User: What chemical problem does this winged helix-turn-helix domain-containing protein from Eubacteriales pose for a nanobody?

Reply: The site mixes acidic, basic and hydrophobic side chains across strands, helices and loops. Covering it displaces water, so a binder must offer partners to the polar groups it buries while fitting against the nonpolar ones. All structures and binding effects here are computed, and none has been checked by experiment.

User: These are the sequences, numbered sequentially along each chain rather than by an antibody scheme.

Target: MIMDIERRCVTIRGQIIELTQKEYMILELLMTHQDKVFTKANLYESIWEDRYLGDDNVIKAHMSHLRNKLKKANPKTQYIETVWGLGYRLYKNRS

Starting nanobody: DVQLVESGGGLVQAGGSLRLSCAASGFTFRNAYMYWGRQAPGKGREWVSGIKPNGNSKAYASSVKGRFTISRDNAKNTLYLQMNNLKPEDTALYYCVKASIIIYAEEYTTKYTYYWGQGTQVTVSS

Folding the sequences together gives this model.
């Protein structure tokens, strides 16, 4: 998966992945901070630039759509990891 | 084509102020990491200041911190450098710099490519 930040363009196996503005911003945040686990509050406040009031549905919906688009482009690779009880991070292969 | 056009340089007495501008075109300015660099006579290029696309995160070289302020107007595709309390050692050709950033997720590798303008001369007399 390759991200060109200036062009806001994501490609997987040479295929351009069509992301919404919010989906792109989530992925960019994870890719630029690959070792950080982002809570739902962290993601919401970073991306919507507003106070998180505990409505998980907004984050979950965007994350689900983003994961489905990435999985459709490359079914064999997990790009986004759910860290149980904490939040989300970019999946890092340990090899 | 990336174009970066600096202006606002000139001759100023020590303790004075200047505001540099950079008109940007040929790329999506609001998405770009932008920098100011400078080159003093007989020296290599040095980093002066940087600003993230949203304008909320700024960084400065220790030699200019507290005196210089970087800013951007994403609606006008313009980068600024406010230079206060200028010193003779600030005499240099000042460059607007744009970074292209490509992230390779599988290798956690980031590639930076830098584009430099023609520069604007700042001369500080003692």
């Amino acid at each position: 998966m390759i991200m060109d930040i200036e062009r806001r363009c994501v490609t997987i196996r040479g295929q351009i992945i069509e992301l919404t503005q919010k989906e792109y911003m989530i992925l960019e945040l994870l890719m630029t901070h690959q070792d950080k686990v982002f809570t739902k509050a962290n993601l919401y406040e970073s991306i919507w630039e507003d106070r998180y009031l505990g409505d998980d549905n907004v984050i979950k919906a965007h994350m689900s759509h983003l994961r489905n688009k990435l999985k459709k482009a490359n079914p064999k690779t997990q790009y986004i990891e759910t860290v149980w009880g904490l939040g989300y991070r970019l999946y890092k292969n340990r090899s | 084509d990336v174009q970066l056009v600096e202006s606002g340089g000139g001759l100023v007495q020590a303790g004075g102020s200047l505001r540099l501008s950079c008109a940007a075109s040929g790329f999506t300015f609001r998405n770009a990491y932008m920098y100011w660099g400078r080159q003093a006579p007989g020296k290599g290029r040095e980093w002066v200041s940087g600003i993230k696309p949203n304008g909320n995160s700024k960084a400065y070289a220790s030699s200019v911190k507290g005196r210089f302020t970087i800013s951007r107007d994403n609606a006008k595709n313009t980068l600024y450098l406010q230079m206060n309390n200028l010193k003779p050692e600030d005499t240099a050709l000042y460059y607007c710099v744009k970074a292209s950033i490509i992230i390779y997720a599988e290798e956690y590798t980031t590639k930076y490519t830098y584009y430099w303008g023609q520069g604007t001369q700042v001369t500080v007399s003692s």

What does Y104R in the nanobody's CDR3 do?

Reply: Y104R is predicted to weaken binding. It trades an aromatic ring for a flexible positive side chain, but neither this design nor the start settles into a reliable pose, so contacts cannot explain the loss.

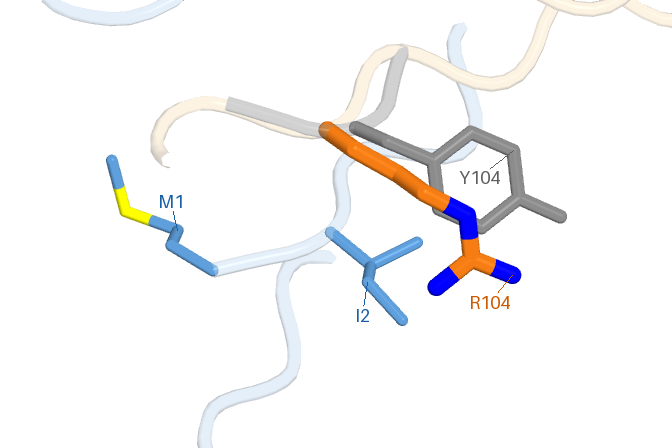
Y104R near target M1 and I2, with the old side chain gray, the new one orange and target residues blue. Here and below, any dashes link polar atoms that lie close in one sampled model; only those that persist from model to model count as bonds in the text.

User: What about K98E/Y108D, also in CDR3?

Reply: The pair is predicted to weaken binding. Both mutations make the loop more negative, but with placement still uncertain, neither can be singled out.

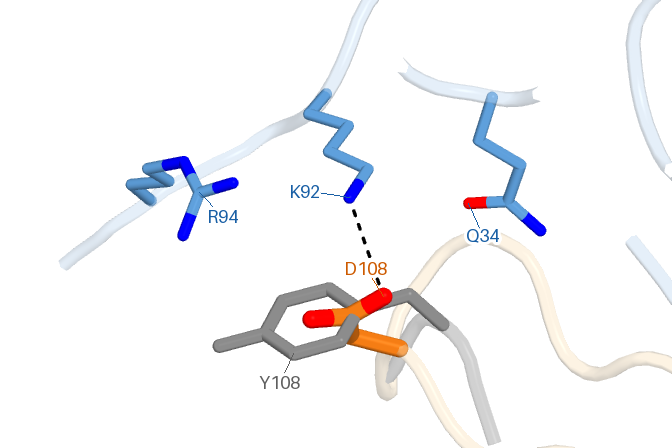
Y108D near target Q34, K92 and R94.

User: And Y104H?

Reply: Predicted binding weakens. Histidine offers a smaller, more polar ring, and no dependable pose shows why that matters. The start remains the running best.

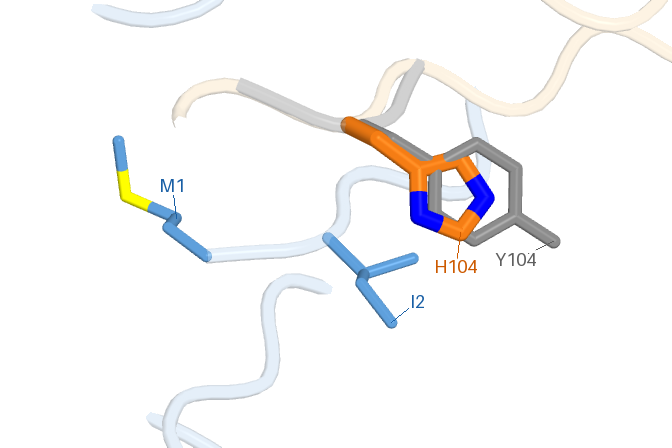
Y104H near target M1 and I2.

User: How does S100Q in CDR3 fare?

Reply: It leaves predicted binding essentially unchanged. Glutamine reaches farther than serine, but the complex remains poorly defined, and the mutation is not kept.

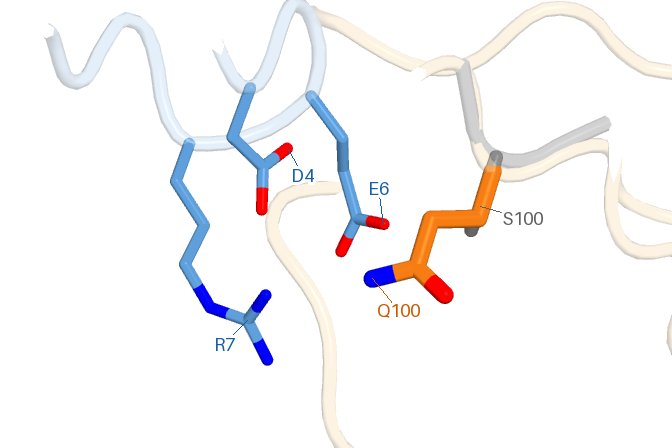
S100Q near target D4, E6 and R7.

User: What happens with I103W/E106M?

Reply: These CDR3 mutations are predicted to weaken binding. They add hydrophobic bulk and remove a charge, without yielding a trustworthy pose to interpret.

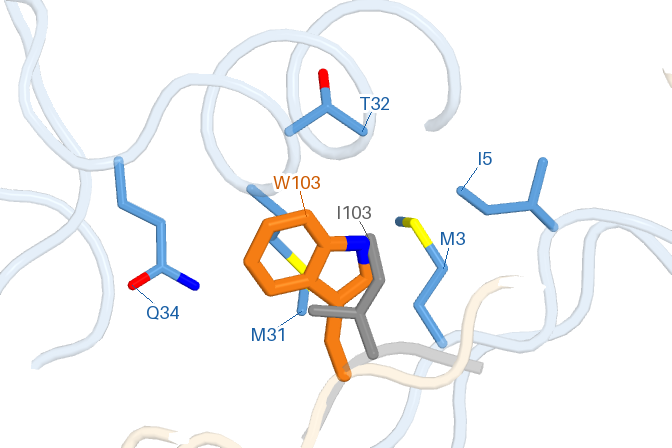
I103W near target M3, I5, M31, T32 and Q34.

User: And A105F, in the same loop?

Reply: A105F is predicted to strengthen binding greatly, and becomes the running best. A well-defined pose emerges: binder F105 makes a backbone-to-backbone hydrogen bond with target M1 and nestles against M1, Y79, L90 and Y91. The ring probably anchors the loop by covering a hydrophobic patch that alanine's methyl group cannot span.

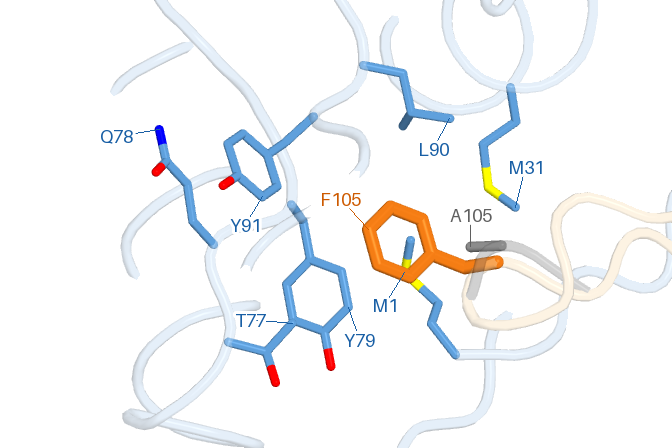
A105F among target M1, M31, Y79, L90 and Y91.

User: What does N31Y/A32S do in CDR1?

Reply: It is predicted to strengthen binding, and both mutations carry forward. Binder N31 hydrogen-bonds to the backbone of target E6 and rests against E6 and R8; Y31 gives up that bond but keeps both neighbors. S32 brushes target E6, whereas alanine has no lasting contact. The broad tyrosine ring may cover those long side chains better, though the mutations cannot be credited separately.

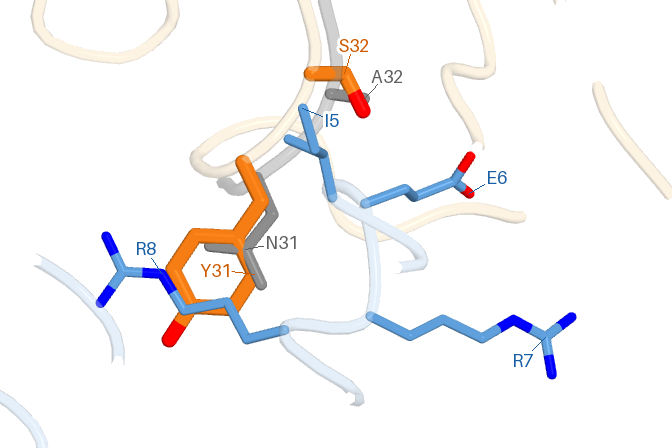
N31Y/A32S near target E6 and R8.

User: How about F27L/I102L, spanning CDR1 and CDR3?

Reply: Predicted binding weakens sharply. Binder position 27 only grazes target E6 with either residue, while L102 leans on target D4 instead of skimming I2, M3 and D4. These small shifts hardly explain such a loss; altered loop shape is one possibility.

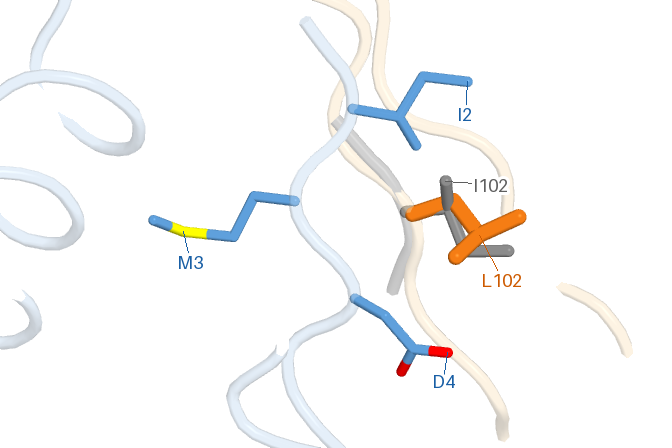
I102L near target I2, M3 and D4.

User: What comes of N54G/F105A?

Reply: This design is predicted to weaken binding greatly. In CDR2, G54 loses asparagine's faint contact with target E49. Binder A105 keeps the backbone bond and contact with target M1, but no longer reaches M31, Y79, L90 or Y91. Binder I103 also loses its side-chain contact with target M3, while E106 gains a hydrogen bond to target Y79. Uncovering the hydrophobic patch is the likelier cause, although N54G may contribute.

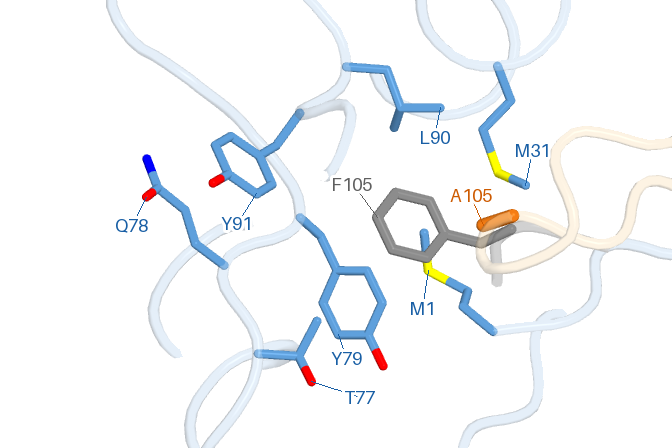
F105A among target M1, M31, Y79, L90 and Y91.

User: And I101L/F105P?

Reply: A large weakening of binding is predicted. Before, binder I101 lies against target I5 and pairs with its backbone, while F105 covers its patch and bonds to M1; afterward, the pose is uncertain. Proline lacks both the aromatic ring and a backbone NH, which could undo the pairing, but I101L is not tested alone.

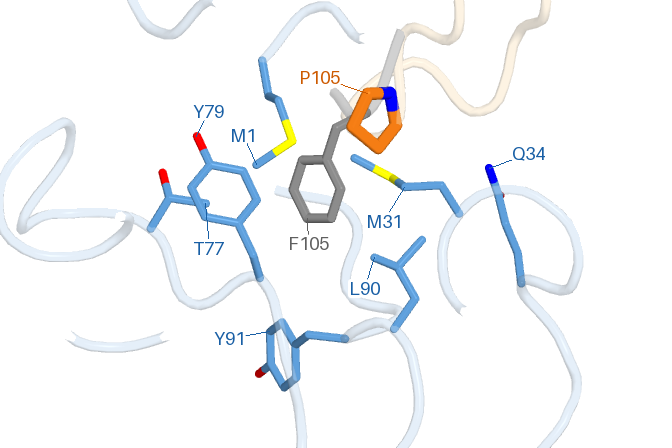
F105P among target M1, M31, Y79, L90 and Y91.

User: What about S32K/I103L?

Reply: Together they are predicted to weaken binding severely. In the running best, S32 brushes target E6, and I103 pairs with the backbone of target M3 while touching M3, I5 and M31. The new design has no reliable placement. Lysine might crowd the interface, or leucine might suit an extended strand less well than beta-branched isoleucine.

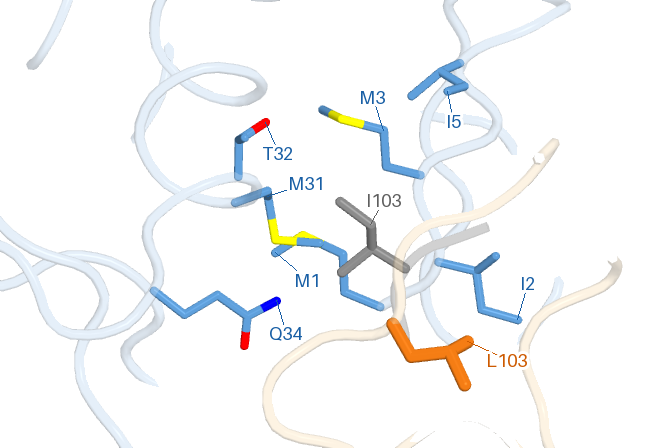
I103L near target M3, I5 and M31.

User: What does Y108I do?

Reply: Predicted binding stays about level, so tyrosine is retained. Binder Y108 rests on target K92 and hydrogen-bonds to the backbone of N93. Isoleucine contacts target R94 instead, as binder F105 now does too, suggesting that this edge accepts different arrangements.

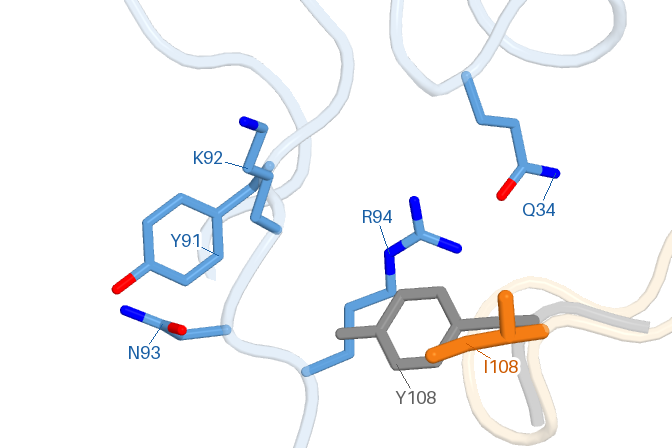
Y108I near target K92, N93 and R94.

User: And T28P/S100H?

Reply: The pair is predicted to strengthen binding and becomes the running best. In CDR1, P28 sits more fully against target E6 than threonine does. Where binder S100 hydrogen-bonds to target E6, H100 bonds to D4 and lies against both acids. Binder S32 gains a hydrogen bond to E6, although I103 loses side-chain contact with target M3. Fuller engagement of the acids may explain the gain, with each mutation's share unknown.

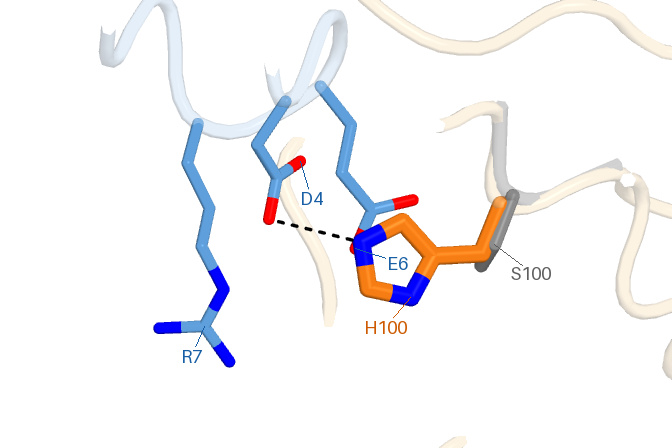
S100H near target D4, E6 and R7.

User: How does H100K/Y108S compare?

Reply: It makes little difference to predicted binding and is not adopted. Binder K100 forms salt bridges with target D4 and E6, but also approaches the positive R7. S108 loses tyrosine's contacts with target K92 and N93. Repulsion, desolvation or those lost contacts could offset the new attraction.

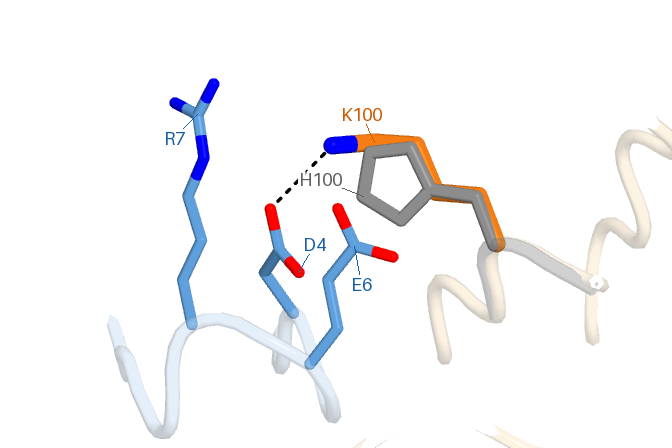
H100K near target D4, E6 and R7.

User: What happens with P28D/I103S?

Reply: The predictions show much weaker binding. Binder D28 only skims target E6, bringing acid near acid, and S32 loses its bond to E6. S103 keeps the backbone pairing with target M3, still touches M31 and adds a hydrogen bond to its backbone, but loses I5. Charge repulsion and reduced hydrophobic burial are both plausible causes.

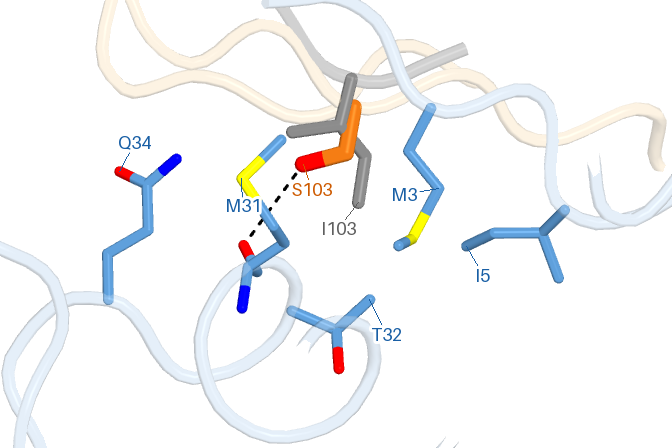
I103S near target M3, I5 and M31.

User: What about F105T?

Reply: F105T is predicted to weaken binding. Threonine stays against target M1, keeping the backbone pairing and adding another hydrogen bond to that backbone, but gives up M31, Y79, L90 and Y91. The extra bond apparently cannot replace the ring's coverage.

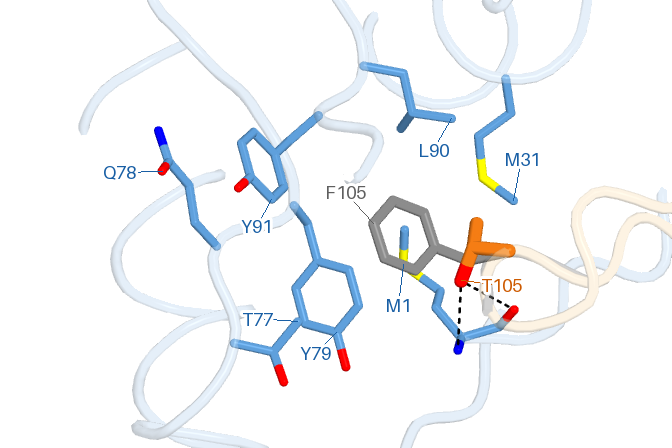
F105T among target M1, M31, Y79, L90 and Y91.

User: And F105V?

Reply: Valine is also predicted to weaken binding. It keeps the backbone bond and touches target M1, M31 and Y79, but falls short of L90 and Y91, and binder E106 gains a hydrogen bond to Y79. Hydrophobic character alone seems insufficient here: size matters too.

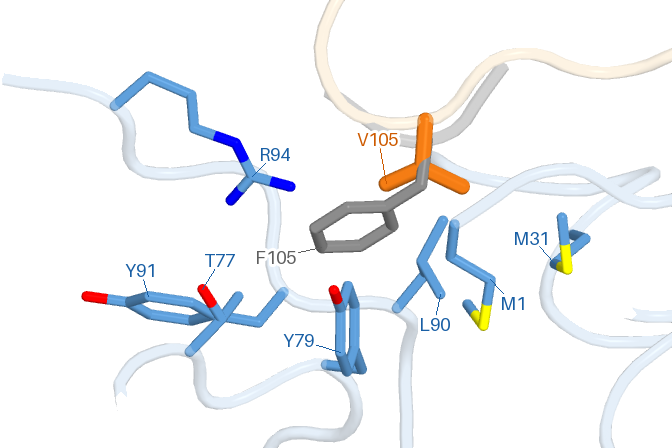
F105V among target M1, M31, Y79, L90 and Y91.

User: What does P28V/Y31F do?

Reply: This CDR1 pair is predicted to weaken binding. V28 makes only glancing contact with target E6, while F31 keeps tyrosine's contacts with E6 and R8. Binder S32 loses its bond to E6, though N54 gains one to target E49 and I103 picks up target M3 and T32. A looser fit around E6 may outweigh those gains, but neither mutation is isolated.

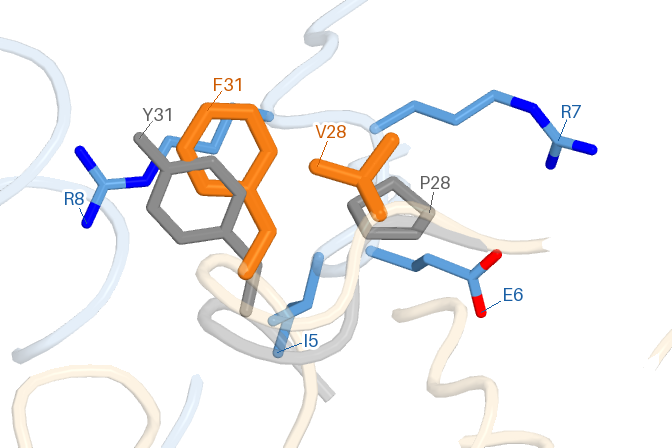
P28V/Y31F near target E6 and R8.

User: Which design is best overall?

Reply: The one carrying T28P/N31Y/A32S/S100H/A105F. It has a confidently modeled interface and is predicted to bind far more strongly than the start.

Final nanobody: DVQLVESGGGLVQAGGSLRLSCAASGFPFRYSYMYWGRQAPGKGREWVSGIKPNGNSKAYASSVKGRFTISRDNAKNTLYLQMNNLKPEDTALYYCVKAHIIIYFEEYTTKYTYYWGQGTQVTVSS

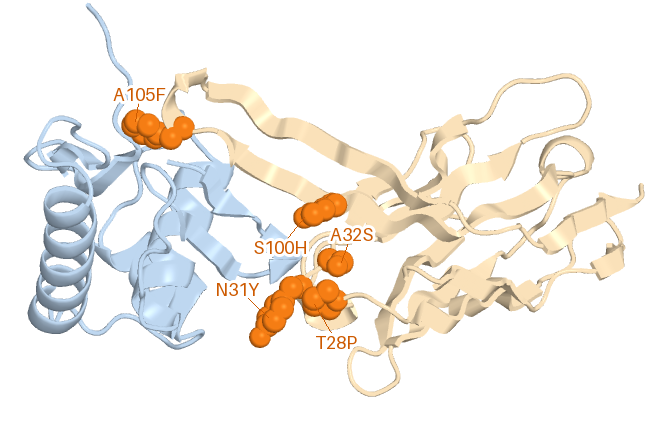
The whole final complex, with the target pale blue, the binder pale orange and side chains that differ from the start as orange spheres.

User: What does this target want from a binder?

Reply: The predictions favor a CDR3 that lies like a strand along the target's N-terminus, with binder I101, I103 and F105 pairing backbone to backbone with target I5, M3 and M1. The clearest preference is for a large aromatic side chain at 105, covering target M1, M31, Y79, L90 and Y91. Isoleucine at 101 and 103 supplies hydrophobic contact with target I5 and M31, and binder Y104 rests on target I2.

Around the target's acids, the favored arrangement has binder H100 hydrogen-bonding to D4, S32 hydrogen-bonding to E6, and K98 forming a salt bridge with E6. Binder P28 and Y31 add close contact with E6, with Y31 also covering R8. Position 108 appears more tolerant.

The predictions argue most directly against smaller side chains at 105. On the less certain evidence of paired mutations, they also discourage proline there, an acid at 28, lysine at 32, serine at 103, and even leucine in place of the isoleucines at 101 to 103.